Engineer: The target is the bacterial ribonuclease P protein component.

Target sequence: MRLPRERRIRASADFQRLRSQGSRLDCGPFLLNIGPAEVGAEVEPARFAVVVAKKAIPLAVNRNRAKRLARELFQTDPEALPAGWEVVLIARPSLLRKPLKDLRRIYAVAVAGALAKASKQAE

Starting binder: QEVRGYVVLDKNDNPYLVEVEGDKVRVYVQKDDDVPIPPGAPEFENSGKEPVLLFIGSEEEVKELAKKYLGKSLANKIINAIEELYEEIKEDQ

Every structure and binding outcome here is computed rather than measured.

How would you characterise the impact of the binder mutation V3Y on the bound state?

Analyst: The bound state is predicted to be destabilised. Binder V3 sits in a loop, makes backbone hydrogen bonds with target G22 and R24, and rests against target S23 and K117. The mutant has no reliable modelled pose, so its contacts are unknown, but tyrosine may be too bulky for that space. The starting design stays.

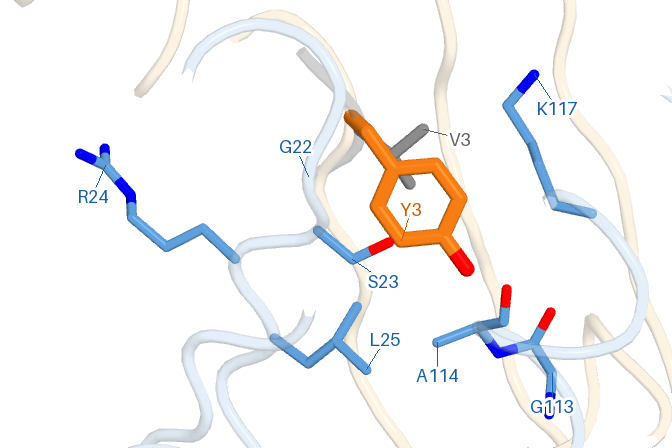
V3Y laid onto the earlier pose, with the old side chain gray, the new one orange and target residues, including G22, S23, R24 and K117, blue. These views use one predicted model apiece and draw its polar contacts as dashes; some don't hold up in repeat predictions, and the text doesn't count them.

Engineer: What is the net effect on binding when the starting design takes E19I?

Analyst: A large predicted gain. In the binder's second strand, E19 only grazes target G113 and A114, and isoleucine likewise just brushes G113. Nearby, binder L17 gains packing against target V109 and A110, although binder V3 and E21 lose some contacts. A plausible reading is that this nonpolar face of the target helix prefers a modestly sized hydrophobic neighbour to a charge that needs water. E19I is carried forward.

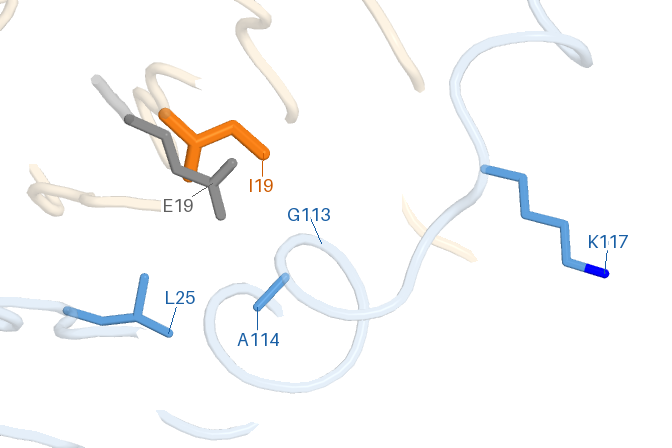
E19I beside target L25, G113, A114 and K117.

Engineer: I'm worried G5W might wreck binding. Should I be?

Analyst: Yes, binding is predicted to worsen sharply. G5, in the binder's first strand, pairs its backbone with target R24 and D26, as neighbouring strands do in a sheet. With tryptophan, no dependable pose emerges. The large ring probably keeps the backbones from coming close enough to pair, and glycine stays.

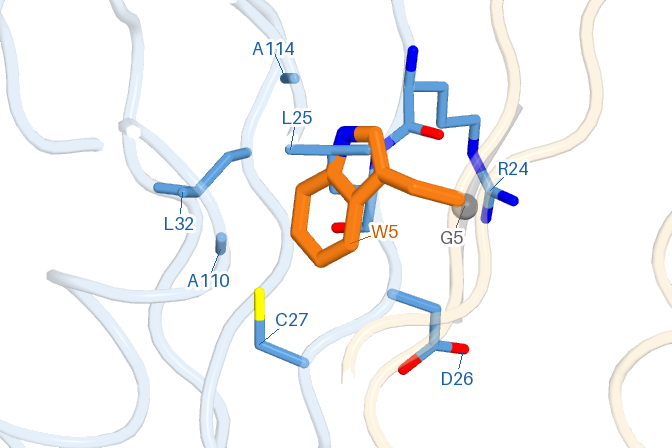
G5W laid onto the earlier pose, near target R24, L25, D26 and C27.

Engineer: What's the binding verdict on Y6K?

Analyst: Unfavorable: weaker predicted binding. Binder Y6, also in the first strand, lies against target D26. Lysine keeps that contact and adds a salt bridge, so the local contacts don't explain the loss. Elsewhere, binder R26 comes close to the like-charged target K117, which might contribute, as might losing a residue well suited to strands. Tyrosine stays.

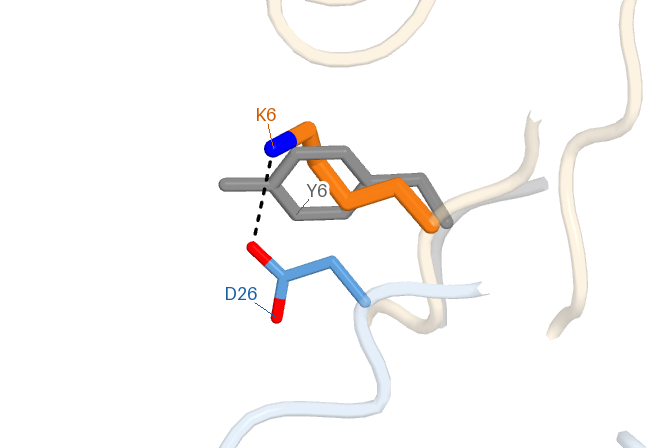
Y6K beside target D26.

Engineer: Does the P15N mutant bind the target less well than the best design so far?

Analyst: Yes, far less well in the predictions. P15, in the binder's second strand, nestles against R105, I106 and V109 on the target helix. The mutant cannot be placed with confidence. Asparagine's polar amide is probably a poor substitute for a compact nonpolar ring on that surface, and the mutation is dropped.

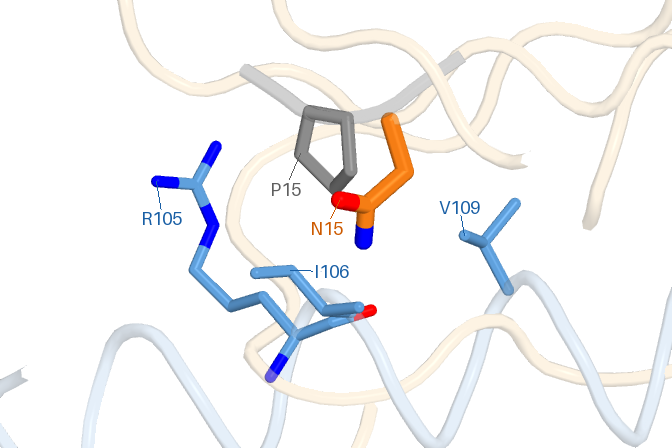
P15N laid onto the earlier pose, with target R105, I106 and V109.

Engineer: What does P15E do to the bound state?

Analyst: It is predicted to destabilise it greatly. Glutamate could in principle pair with target R105, but there is no trustworthy pose to support that. It removes the proline ring and would put a charge beside the hydrophobic target I106 and V109, which is likely costly. Proline stays.

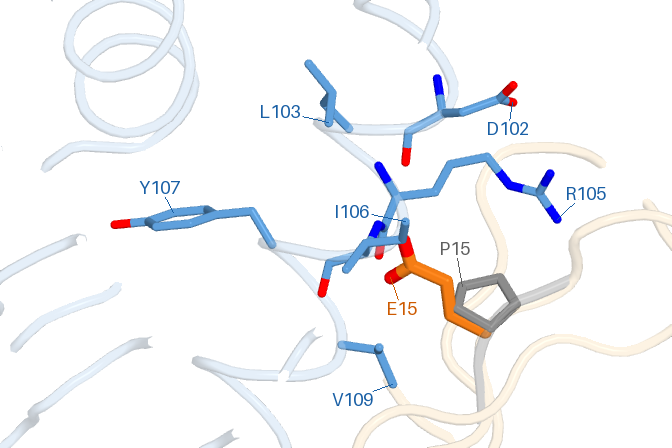
P15E laid onto the earlier pose, near target D102, R105, I106 and V109.

Engineer: What is the net effect of adding P42K to the best design so far?

Analyst: A net gain in predicted binding. P42, in the binder's fourth strand, has no lasting contact with the target, whereas lysine forms a salt bridge with E123, the target's last residue. The long, positive side chain seems to extend the interface to a charge that proline cannot engage. P42K is kept alongside E19I.

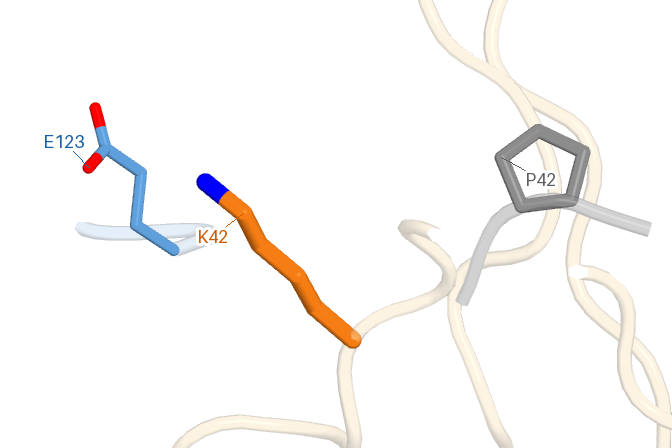
P42K and target E123, with the old binder laid onto the new pose.

Engineer: Should I worry that D32Q might spoil binding?

Analyst: No, it seems to leave predicted binding alone. The binder's loop residue D32 forms a salt bridge with target R105, which glutamine only skims. Small rearrangements elsewhere, including a new salt bridge from binder E2 to target R24, may compensate, or the original pair may be worth little. With no advantage, D32Q is left out.

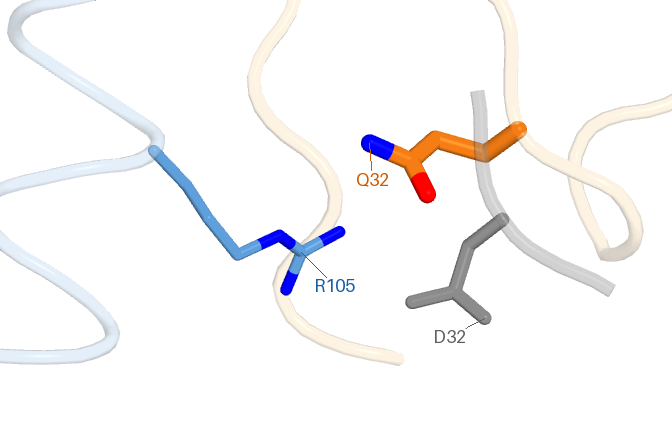
D32Q beside target R105.

Engineer: What's the verdict on P15Q?

Analyst: Unfavorable: much weaker binding is expected. Proline's packing against target R105, I106 and V109 gives way to an uncertain pose. Glutamine is neutral and longer than asparagine, so neither charge nor short reach alone seems to account for the losses here. The missing ring is a common factor, and proline is retained.

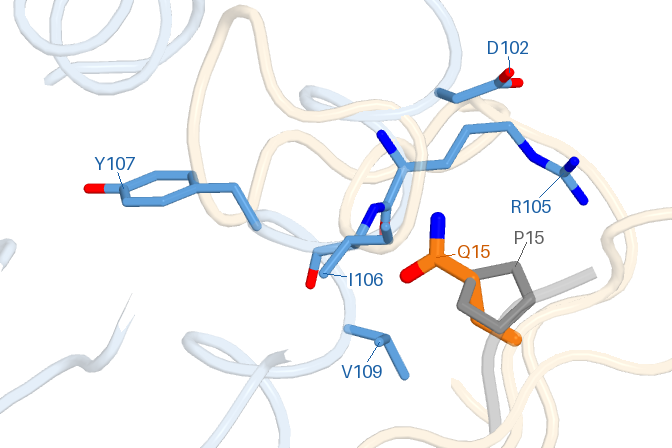
P15Q laid onto the earlier pose, near target D102, R105, I106 and V109.

Engineer: Does the I19Y mutant bind less well than the best design so far?

Analyst: Yes, it is modelled to bind less well. Binder I19 now sits against target G113. Tyrosine instead contacts target L25 and hydrogen bonds to S23. Meanwhile, binder V3 loses its hydrogen bonds to target S23 and R24, and binder Q1 picks up target R19 and R24. The larger ring may disturb the backbone pairing by more than the new contacts repay. Isoleucine stays.

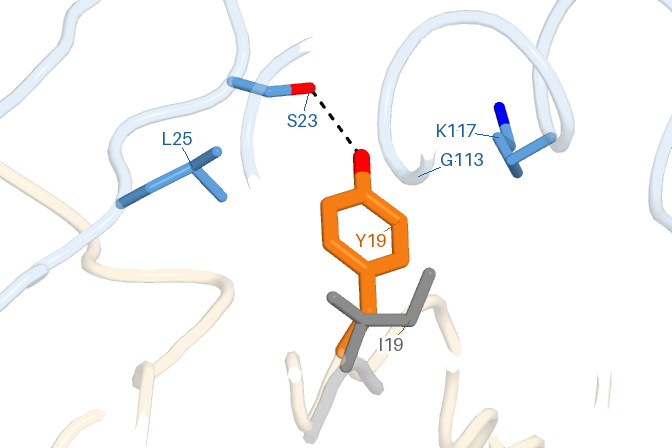
I19Y among target S23, L25, G113 and K117.

Engineer: How would you characterise the impact of P51Y on the bound state?

Analyst: The computed bound state is greatly stabilised. P51, in the binder's fifth strand, touches only target A112, while tyrosine covers A108, V109 and A112. Those small nonpolar side chains plausibly make a good bed for an aromatic ring. The pose also shifts: binder E2 gains a salt bridge with target R24, and binder D32 loses its bridge with target R105, so the benefit may not be purely local. P51Y is carried forward.

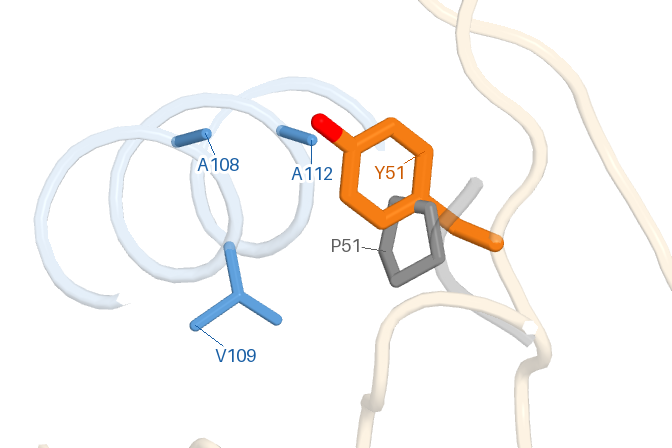
P51Y beside target A108, V109 and A112.

Engineer: What is the net effect when that design takes P15S?

Analyst: A large net loss in predicted binding. Binder P15 still rests on target R105, I106 and V109, while the serine mutant finds no convincing pose. Serine is small, so crowding is unlikely to be the shared problem at this position. All four replacements are polar and give up proline's ring, suggesting that its nonpolar packing, its restraint on the backbone, or both matter. Proline stays.

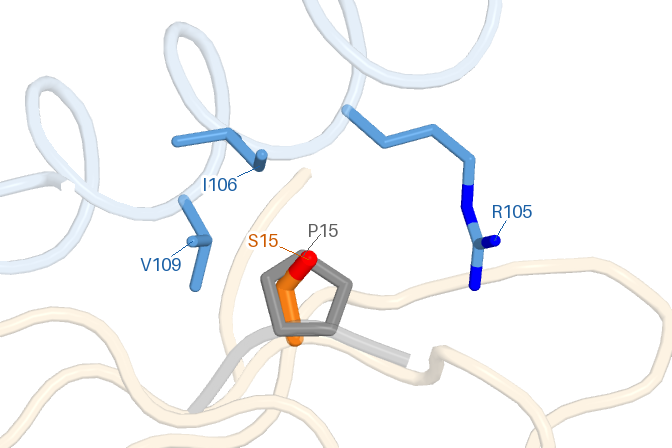
P15S laid onto the earlier pose, with target R105, I106 and V109.

Engineer: I'm concerned S47G could harm binding. Should I be?

Analyst: No, binding is predicted to stay about the same. Binder S47, in a loop, hydrogen bonds to target D77 and leans on A80. Glycine makes only glancing contact with that patch, but binder K49 gains a salt bridge with target D77, perhaps replacing one polar interaction with another. Serine stays.

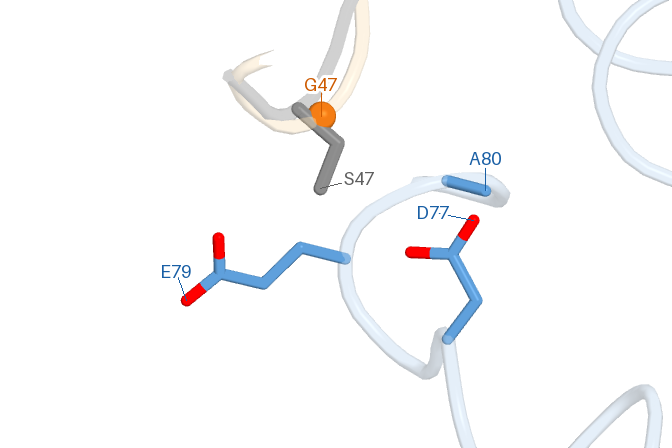
S47G beside target D77, E79 and A80.

Engineer: What's the binding verdict on R4W?

Analyst: Indifferent: no real change in predicted binding. R4, in the binder's first strand, lies close to target R24, another positive charge. Tryptophan removes that mismatch and lays its ring against R24, and binder Q1 gains hydrogen bonds to the target backbone. However, binder E2 and D92 both lose their salt bridges with target R24, which may cancel the benefit. The mutation is not kept.

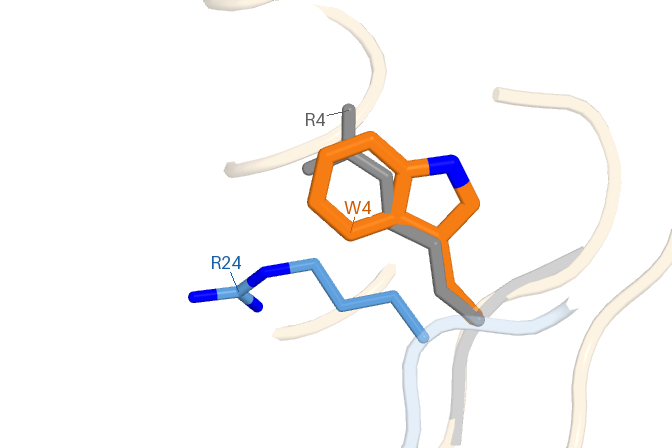
R4W beside target R24.

Engineer: Does the R4E mutant bind less well than the best design so far?

Analyst: No, it is expected to bind about as well. In place of arginine's like-charge approach to target R24, glutamate forms a salt bridge with target K117, hydrogen bonds to S23 and pairs its backbone with R24. But binder V3 loses its own backbone bond to target R24, and binder E2 loses its salt bridge there. The interface seems to trade one set of contacts for another, and arginine stays.

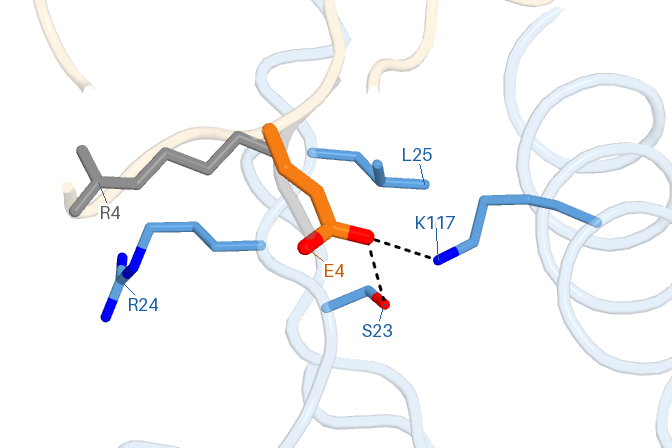
R4E among target S23, R24, L25 and K117.

Engineer: How does E21M affect the bound state?

Analyst: The modelled bound state is destabilised. E21, in the binder's second strand, both lies against target K117 and forms a salt bridge with it. Methionine keeps the packing but cannot pair with the charge. Nearby, binder I19 loses its packing against target K117, binder Y28 loses a hydrogen bond to that residue's backbone, and binder R26 loses its salt bridge with target E123. The glutamate may hold K117 in place for its neighbours, and it is retained.

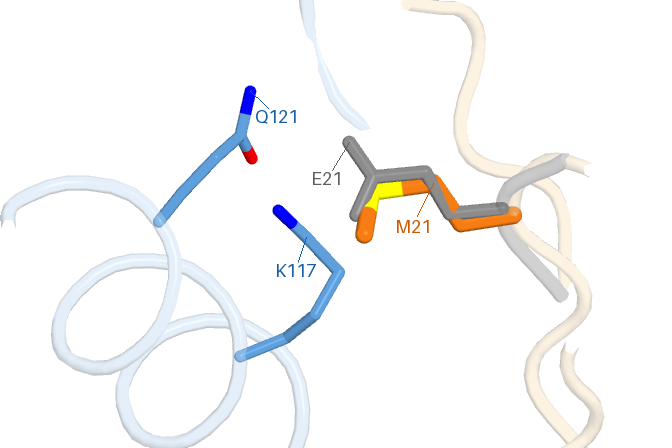
E21M beside target K117 and Q121.

Engineer: Which design is best overall?

Analyst: The one carrying E19I/P42K/P51Y. It is predicted to bind far better than the starting design, and its interface is modelled with confidence.

Final binder: QEVRGYVVLDKNDNPYLVIVEGDKVRVYVQKDDDVPIPPGAKEFENSGKEYVLLFIGSEEEVKELAKKYLGKSLANKIINAIEELYEEIKEDQ

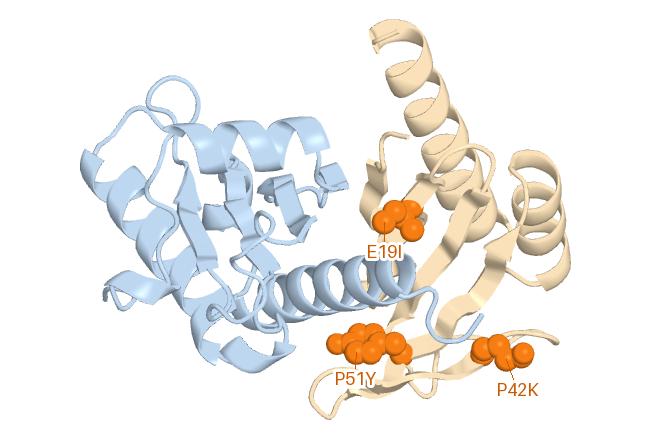
The whole final complex, with the target pale blue, the binder pale orange and the side chains of E19I/P42K/P51Y as orange spheres.

Engineer: So what does this target want from a binder?

Analyst: The predictions favor a binder that pairs with the target strand at R24 to D26 while covering the helix from R105 to K117. Binder V3, G5 and V7 supply the backbone pairing, and large aromatic rings at positions 3 and 5 are disfavored. At binder position 6, tyrosine is preferred to lysine despite the salt bridge on offer.

Against the helix, the predictions favor nonpolar side chains sized to the site: proline at binder position 15, isoleucine rather than glutamate or tyrosine at 19, and tyrosine at 51 spread over target A108, V109 and A112. Toward the target's end, they favor glutamate at binder position 21, facing target K117, and lysine at 42, although in the final pose that lysine rests on target A122 instead of bridging to E123.

Binder positions 4, 32 and 47 tolerate the mutations tried. The things most to avoid, by these predictions, are replacing binder P15 with a polar residue and putting bulk in place of binder G5.